A nanobody against a GYD domain-containing protein from Rhodobacterales

The surface that the binder covered on this GYD domain-containing protein was mostly helical, with a short stretch of strand and loop alongside. It mixed small and nonpolar side chains with polar and charged ones.

Target sequence: MTLQLLCSFTATDDGWQAAYDQSAETRAQAGLTQLQLWRAADEPGTVWALYGVNDRAKAQGWLDGAAQLSGGRVASASFLTTL

Starting nanobody sequence: QVQLQESGGGLVQAGGSLRLSCAASGTTSNIRYSGWYRQAPGKERELVAGISTTGFTNYADSVKGRFTISRDNAKNTVYLQMNSLKPEDTAVYYCAVARKVSRSSFRYDPYWGQGTQVTVSS

Modelled complex:
């Protein structure tokens, strides 16, 4: 994979993990493959995710909307390439 | 700053069709994503369909092939064409949009409509 997306989520809700898991199909439709999911060790309300990106325009569409409207809120996003 | 007006809900027999409309007014520049969500009694709100300005569309598995989302940019209106309706489609349907607030920061504001009832009788 040559394009990746690193996101952080504000995940202070008790139900964040269940809502995140239930949105897996929406992420798949956006061409995202989950590579990693972490909780920040020193900021327990913050989750980090790394995705492989199949389609940048679809991933951007997800960031613009589906990621903002339900299932936890994306607080930051960076598209990355491997050095 | 964004007002959403939903219309087109109602009562329909199974196998029938409905078309929902959601007209946006107010500060409608930078709306980047529009979606339809639904909530049936005793269930959590779920995504039905969404469309972005980049052409990304997504659908719940339960409505794929039956529902179509589309957008008329000139009217700032998003449509949900619902065909082959089933009793399990009965729910309150909500329009929602995500508006990008600042081009220099990663920030979006969500806006939600009041909902429109769709009832599908068998």
């Amino acid at each position: 994979m040559t394009l990746q997306l690193l996101c952080s989520f504000t995940a202070t809700d008790d139900g964040w993990q269940a809502a995140y898991d239930q949105s897996a199909e929406t992420r798949a439709q956006a061409g995202l493959t989950q590579l990693q999911l972490w909780r920040a060790a020193d900021e327990p309300g913050t989750v980090w995710a790394l995705y492989g990106v199949n389609d940048r325009a679809k991933a951007q569409g997800w960031l613009d909307g589906a990621a903002q409207l339900s299932g936890g809120r994306v607080a930051s996003a960076s598209f990355l390439t491997t050095l | 700053q964004v007002q959403l007006q939903e219309s087109g809900g109602g009562l329909v027999q199974a196998g029938g069709s409905l078309r929902l409309s959601c007209a946006a007014s107010g500060t409608t520049s930078n709306i980047r994503y529009s979606g339809w969500y639904r909530q049936a009694p005793g269930k959590e709100r779920e995504l039905v369909a969404g469309i972005s300005t980049t052409g990304f569309t997504n659908y719940a598995d339960s409505v794929k092939g039956r529902f179509t989302i589309s957008r008329d940019n000139a009217k700032n209106t998003v449509y949900l064409q619902m065909n082959s309706l089933k009793p399990e489609d009965t729910a309150v349907y909500y329009c929602a949009v995500a508006r990008k607030v600042s081009r220099s920061s990663f920030r979006y504001d969500p806006y939600w409509g009041q909902g429109t009832q769709v009832t599908v009788s068998s």

All structures and outcomes here came from computation, and none was confirmed by experiment. Residues are numbered sequentially along each chain, not by an antibody scheme. Each trial was made from the best design so far and compared with it. Mutated residues always belong to the binder, and the residues they touched to the target.

1. Phenylalanine 56 to glutamine in CDR2 was paired with phenylalanine 106 to isoleucine in CDR3. Phe56 had rested against target Gln29, Ala30, Lys58, Gly61 and Trp62, and Phe106 against Leu63 and the run from Val74 to Ala77. Binding was predicted to weaken greatly, and no reliable pose emerged. Losing two broad rings probably removed much of the buried surface, though neither mutation could be blamed alone.

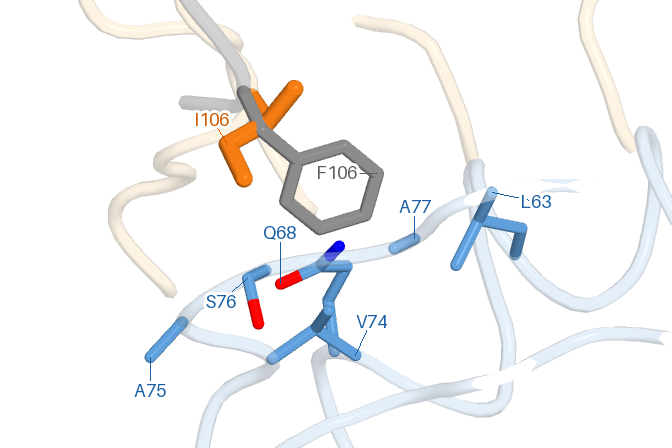
Phenylalanine 106 to isoleucine near target Leu63 and Val74 to Ala77, with the old side chain gray, the new one orange and target residues blue. Throughout, dashed lines are the polar contacts of just the one model drawn; the discussion ignores those that don't recur across predictions.

2. Tyrosine 108 to leucine replaced a CDR3 residue that hydrogen-bonded to target Asp64 and lay against Asp64 and Gln68. This single mutation was predicted to weaken binding severely, leaving the complex without a dependable structure. Leucine has neither a flat ring nor a hydrogen-bond donor in its side chain, and both may have mattered.

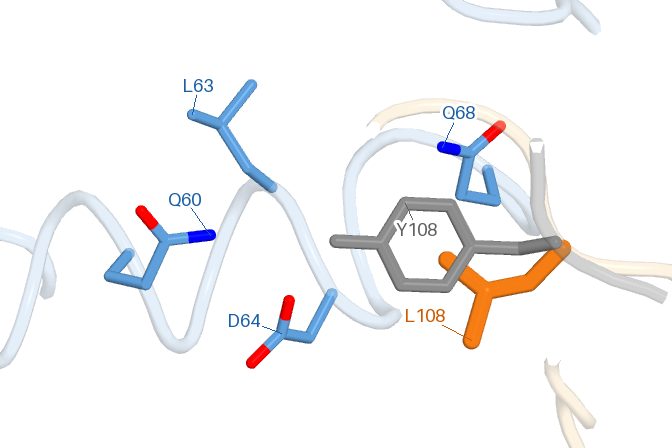
Tyrosine 108 to leucine near target Asp64 and Gln68.

3. Tyrosine 33 to valine in CDR1 came with phenylalanine 56 to asparagine. Tyr33 had covered target Gly65, Ala66 and Leu69, while Phe56 sat in its patch around Gly61. The pair was predicted to weaken binding sharply, and the nanobody could not be placed with confidence. Glycine and alanine leave a helix face shallow, and the shorter replacements probably covered it poorly.

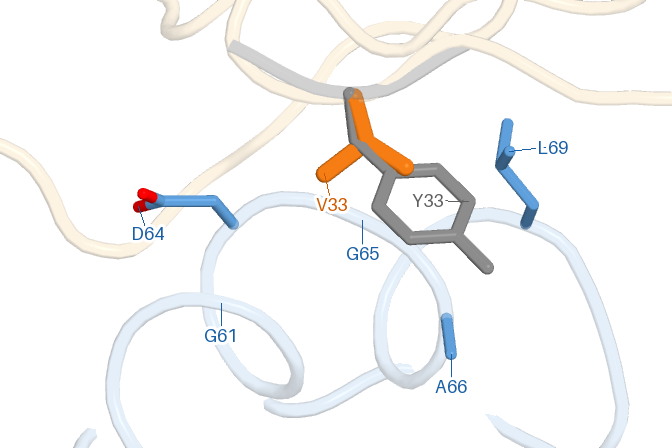
Tyrosine 33 to valine, overlaid on the earlier design's pose, near target Gly65, Ala66 and Leu69.

4. Phenylalanine 56 to leucine and phenylalanine 106 to leucine altered the rings lying on target Gly61 and on Val74 to Ala77, respectively. Predicted binding weakened greatly, with no trustworthy pose. Leucine is also nonpolar, so at least one site seemed to need the size or flatness of a ring.

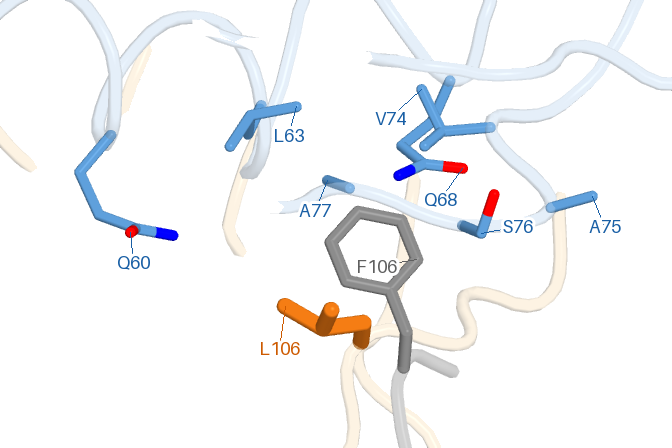
Phenylalanine 106 to leucine near target Leu63 and Val74 to Ala77.

5. Arginine 32 to serine shortened a CDR1 side chain that leaned on target Asp64. The mutation was predicted to weaken binding. Ser32 still touched Asp64 and hydrogen-bonded to its backbone. Elsewhere, binder Leu47 met target Thr26, but binder Thr54 lost its hydrogen bond to the Ala57 backbone. Removing a positive charge beside an aspartate was a plausible cost.

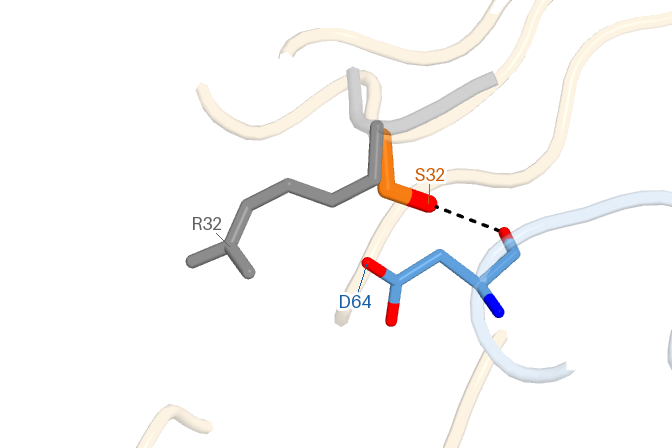
Arginine 32 to serine beside target Asp64.

6. Serine 52 to histidine in CDR2 accompanied phenylalanine 106 to serine. Ser52 had touched target Gly61, and Phe106 had spanned Leu63 and Val74 to Ala77. Together they were predicted to weaken binding drastically, and no credible pose remained. Histidine may have crowded the helix, serine may have left the strand uncovered, or both.

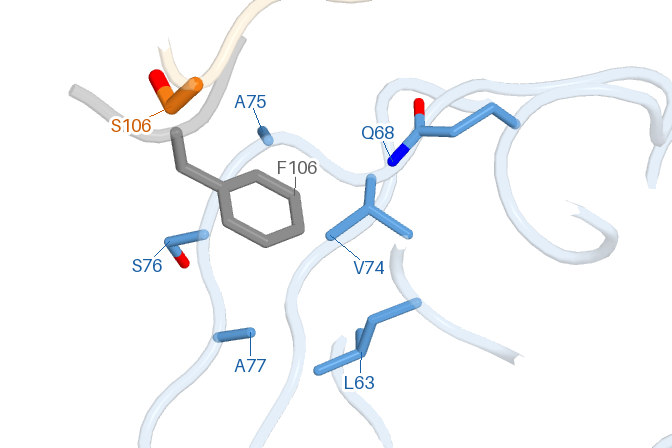
Phenylalanine 106 to serine near target Leu63 and Val74 to Ala77.

7. Threonine 54 to asparagine, phenylalanine 56 to tyrosine and alanine 98 to valine were made together. Thr54 had hydrogen-bonded to the target's Ala57 backbone, Phe56 had lain around Gly61, and Ala98 had touched Leu69. The set was predicted to strengthen binding and became the best design so far. Asn54 kept the hydrogen bond, Tyr56 covered a narrower patch of Ala30, Lys58 and Gly61, and Val98 reached Asp64, Gly65 and Gln68 as well as Leu69. Valine's fuller fit may have outweighed the losses, which included a salt bridge from binder Lys64 to target Glu25, but no mutation was tested separately.

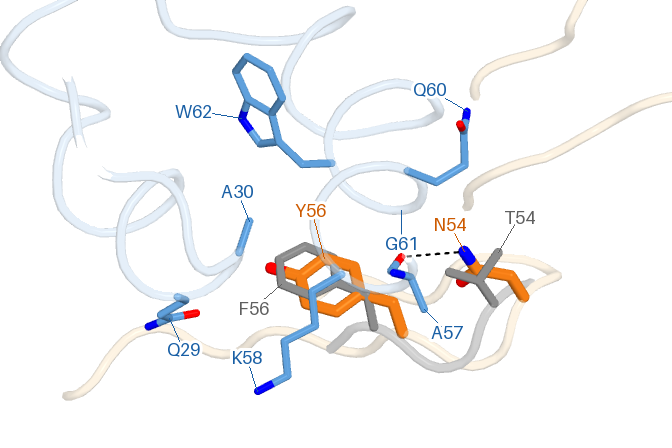
Phenylalanine 56 to tyrosine and threonine 54 to asparagine near target Ala30, Ala57, Lys58 and Gly61.

8. Tyrosine 59 to threonine was combined with arginine 103 to glutamate. The backbone of Tyr59 had hydrogen-bonded to target Gln29, whereas Arg103 had no lasting contact. Binding was predicted to strengthen, and both mutations were carried forward. Thr59 kept the backbone bond and Glu103 likewise made no stable contact, so the contacts did not explain the gain.

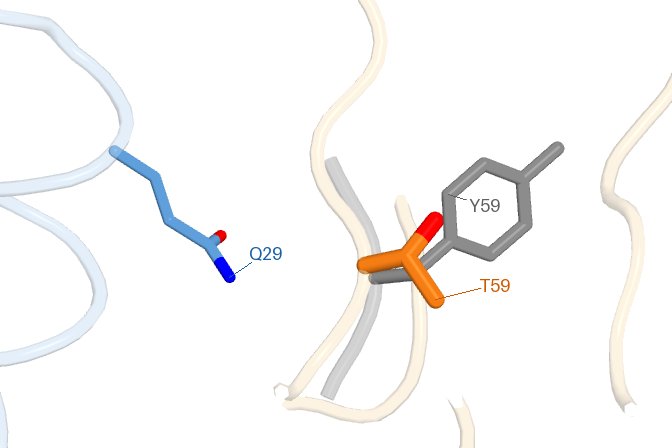
Tyrosine 59 to threonine beside target Gln29.

9. Tyrosine 56 to methionine, threonine 59 to isoleucine and proline 110 to serine came next. Tyr56 had covered target Ala30, Lys58 and Gly61, Thr59 had bonded to Gln29 through its backbone, and Pro110 had touched Arg73. The combination was predicted to weaken binding. Met56 reached only Lys58, Ile59 kept the backbone bond, and Ser110 merely grazed Gln68 and Leu69. Losing the ring's coverage or proline's rigidity could have been responsible.

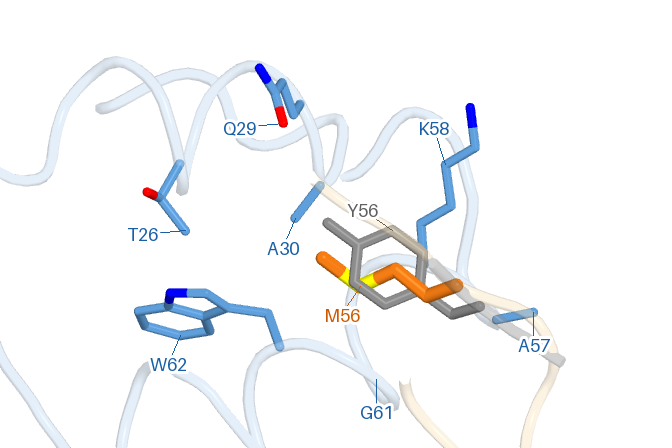
Tyrosine 56 to methionine near target Ala30, Lys58 and Gly61.

10. Arginine 32 to serine was tried on the updated design, where Arg32 both touched target Asp64 and formed a salt bridge with it. Again the mutation was predicted to weaken binding. Ser32 bonded to the Asp64 backbone, and binder Tyr33 picked up Ala66, but binder Val98 lost touch with Asp64. A neutral hydrogen bond apparently could not replace the charge pair.

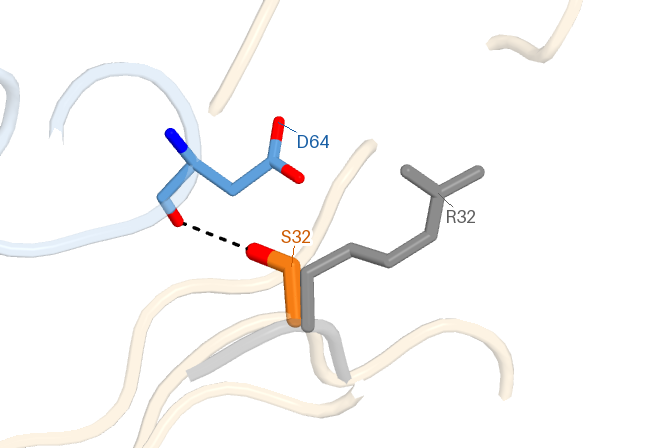
Arginine 32 to serine next to target Asp64.

11. Tyrosine 33 to histidine joined tyrosine 56 to tryptophan and threonine 59 to glutamine. Tyr33 had lain on target Asp64, Gly65 and Leu69, Tyr56 on Ala30, Lys58 and Gly61, and Thr59 had bonded to Gln29. Predicted binding was essentially unchanged, and the mutations were not kept. His33 touched only Gly65, while Trp56 added Gln29, Trp62 and Ala66 and hydrogen-bonded to the Gln29 backbone. Binder Gln59 kept its backbone bond, and binder Ser52 gained one to the Gly61 backbone. Gains in CDR2 may have offset losses in CDR1.

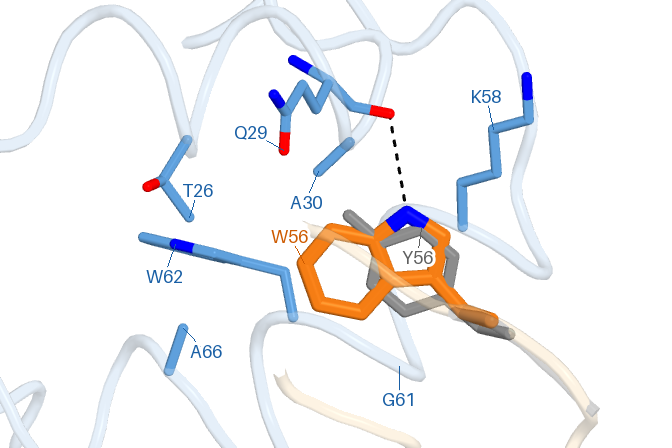
Tyrosine 56 to tryptophan near target Gln29, Ala30, Lys58, Gly61, Trp62 and Ala66.

12. Tyrosine 108 to histidine exchanged the ring that hydrogen-bonded to target Asp64 and rested on Asp64 and Gln68, at a position whose backbone bonded to Arg73. The exchange was predicted to weaken binding. His108 retained all these contacts, so they offered no explanation. Its smaller, more polar ring perhaps fitted less snugly.

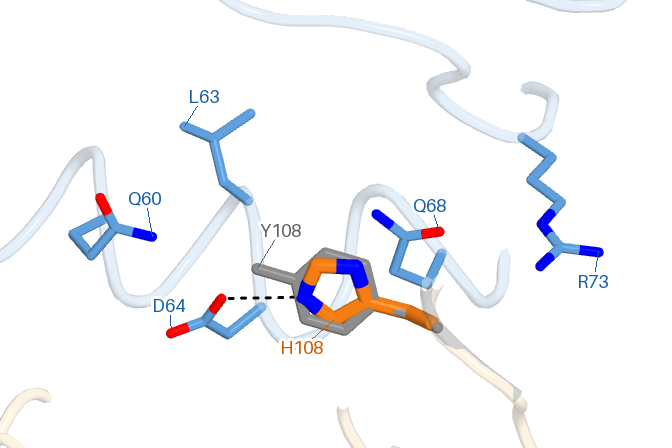
Tyrosine 108 to histidine near target Asp64, Gln68 and Arg73.

13. Asparagine 30 to glycine was paired with arginine 32 to serine. Asn30 had no persistent contact, while Arg32 held the salt bridge to target Asp64. The pair was predicted to weaken binding. Gly30 made no stable contact either, and the other changes repeated trial 10, suggesting that the loss of arginine sufficed to explain the result.

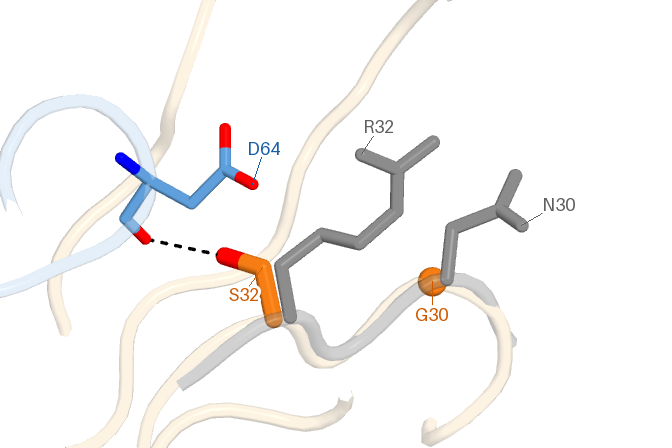
Arginine 32 to serine and asparagine 30 to glycine, with target Asp64.

14. Serine 52 to alanine removed a hydroxyl from a residue that by then only brushed target Gly61. This was predicted to strengthen binding, and the variant became the best design so far. Ala52 touched Gly61 just as lightly, leaving the gain unexplained by contacts. Shedding a partly buried hydroxyl that lacked a partner on the target may have helped.

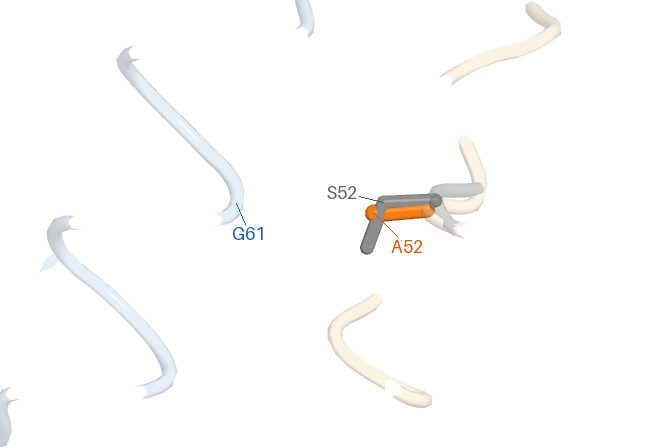
Serine 52 to alanine beside target Gly61.

15. Arginine 32 to tryptophan, tyrosine 56 to serine and valine 98 to isoleucine were combined. Arg32 had paired with target Asp64, and Val98 had fitted against Asp64, Gly65, Gln68 and Leu69. Tyr56 had covered its usual patch and now also hydrogen-bonded to the Ala30 backbone. Predicted binding weakened greatly, with no convincing pose. The lost charge, the lost ring and the added bulk were all possible causes.

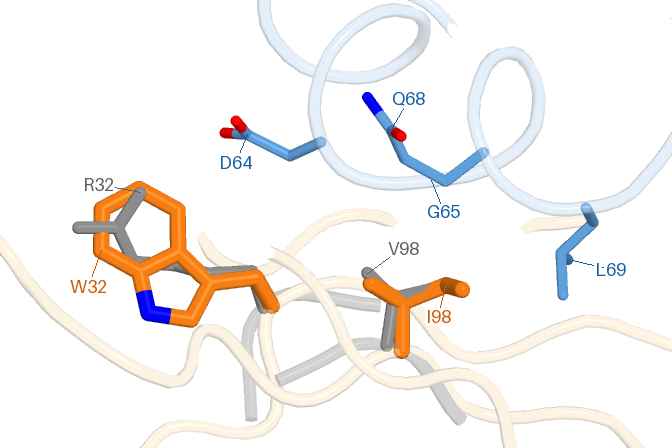
Valine 98 to isoleucine and arginine 32 to tryptophan near target Asp64, Gly65, Gln68 and Leu69.

16. Asparagine 54 to valine came with threonine 59 to histidine and phenylalanine 106 to tyrosine. Asn54 had bonded to the target's Ala57 backbone, Thr59 to Gln29, and Phe106 had covered Leu63 and Val74 to Ala77. The three were predicted to weaken binding greatly. Val54 lost the hydrogen bond and only skimmed the helix, while His59 kept its backbone bond. Tyr106 bonded to Gln68 but left Leu63, and binder Tyr37 lost its hydrogen bond to Ser70. New polar contacts apparently did not repay these losses.

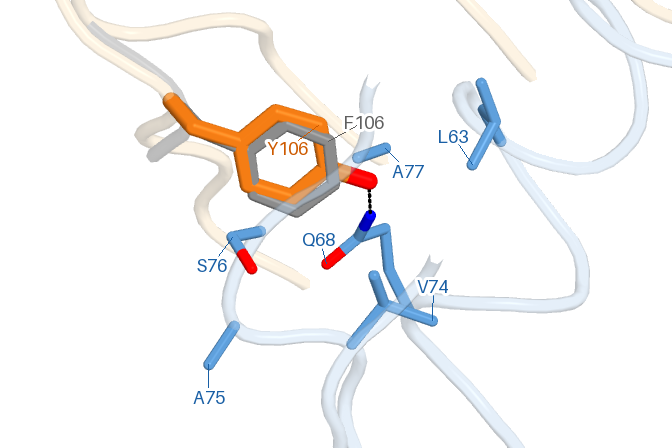
Phenylalanine 106 to tyrosine near target Leu63, Gln68 and Val74 to Ala77.

17. Tyrosine 33 to phenylalanine, tyrosine 56 to glutamine and tyrosine 108 to leucine altered residues lying on target Asp64, Gly65 and Leu69, on Ala30, Lys58 and Gly61, and on Asp64 and Gln68, respectively. Binding was predicted to weaken markedly. Phe33 and Leu108 both lost Asp64, Gln56 touched only Ala57 and Lys58, and binder Arg107 came near the like charge of target Arg73. Leu108 was a likely contributor, given trial 2.

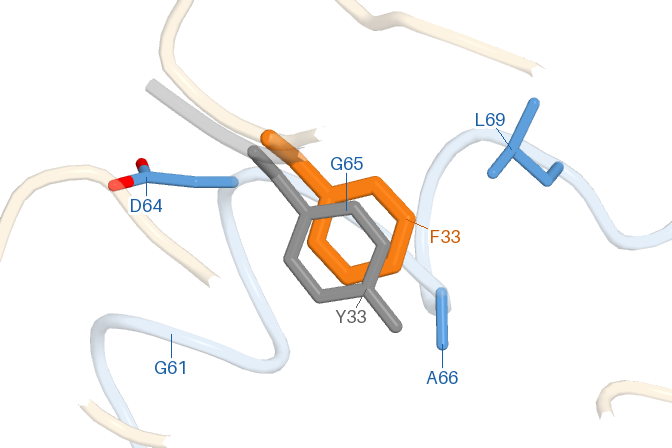
Tyrosine 33 to phenylalanine near target Asp64, Gly65 and Leu69.

The best design overall came from trial 14 and carried Ala52, Asn54, Tyr56, Thr59, Val98 and Glu103. It had a confidently modelled interface and was predicted to bind far more strongly than the starting nanobody.

Final sequence: QVQLQESGGGLVQAGGSLRLSCAASGTTSNIRYSGWYRQAPGKERELVAGIATNGYTNTADSVKGRFTISRDNAKNTVYLQMNSLKPEDTAVYYCAVVRKVSESSFRYDPYWGQGTQVTVSS

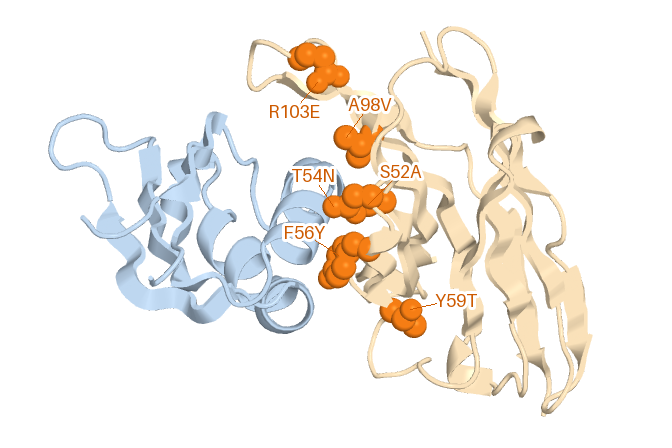
The whole final complex, with the target pale blue, the binder pale orange and side chains that differ from the start as orange spheres.

The predictions favored a binder that surrounded target Asp64, with a positive arginine at position 32 and a hydrogen-bonding tyrosine at 108, the preferences best supported by single mutations. They also favored alanine over serine at 52. Evidence from combined mutations pointed to an aromatic ring at 56 over target Gly61, phenylalanine at 106 against Leu63 and the strand, and a hydrogen-bonding side chain at 54 for the Ala57 backbone. Binder Tyr33, Tyr37, Ala96, Val98 and Trp112 gathered around target Leu69, while position 59 held Gln29 through its backbone with every side chain tried. The changes to avoid, by these predictions, were serine at 32, leucine or histidine at 108, and combinations that stripped the rings from 56 or 106.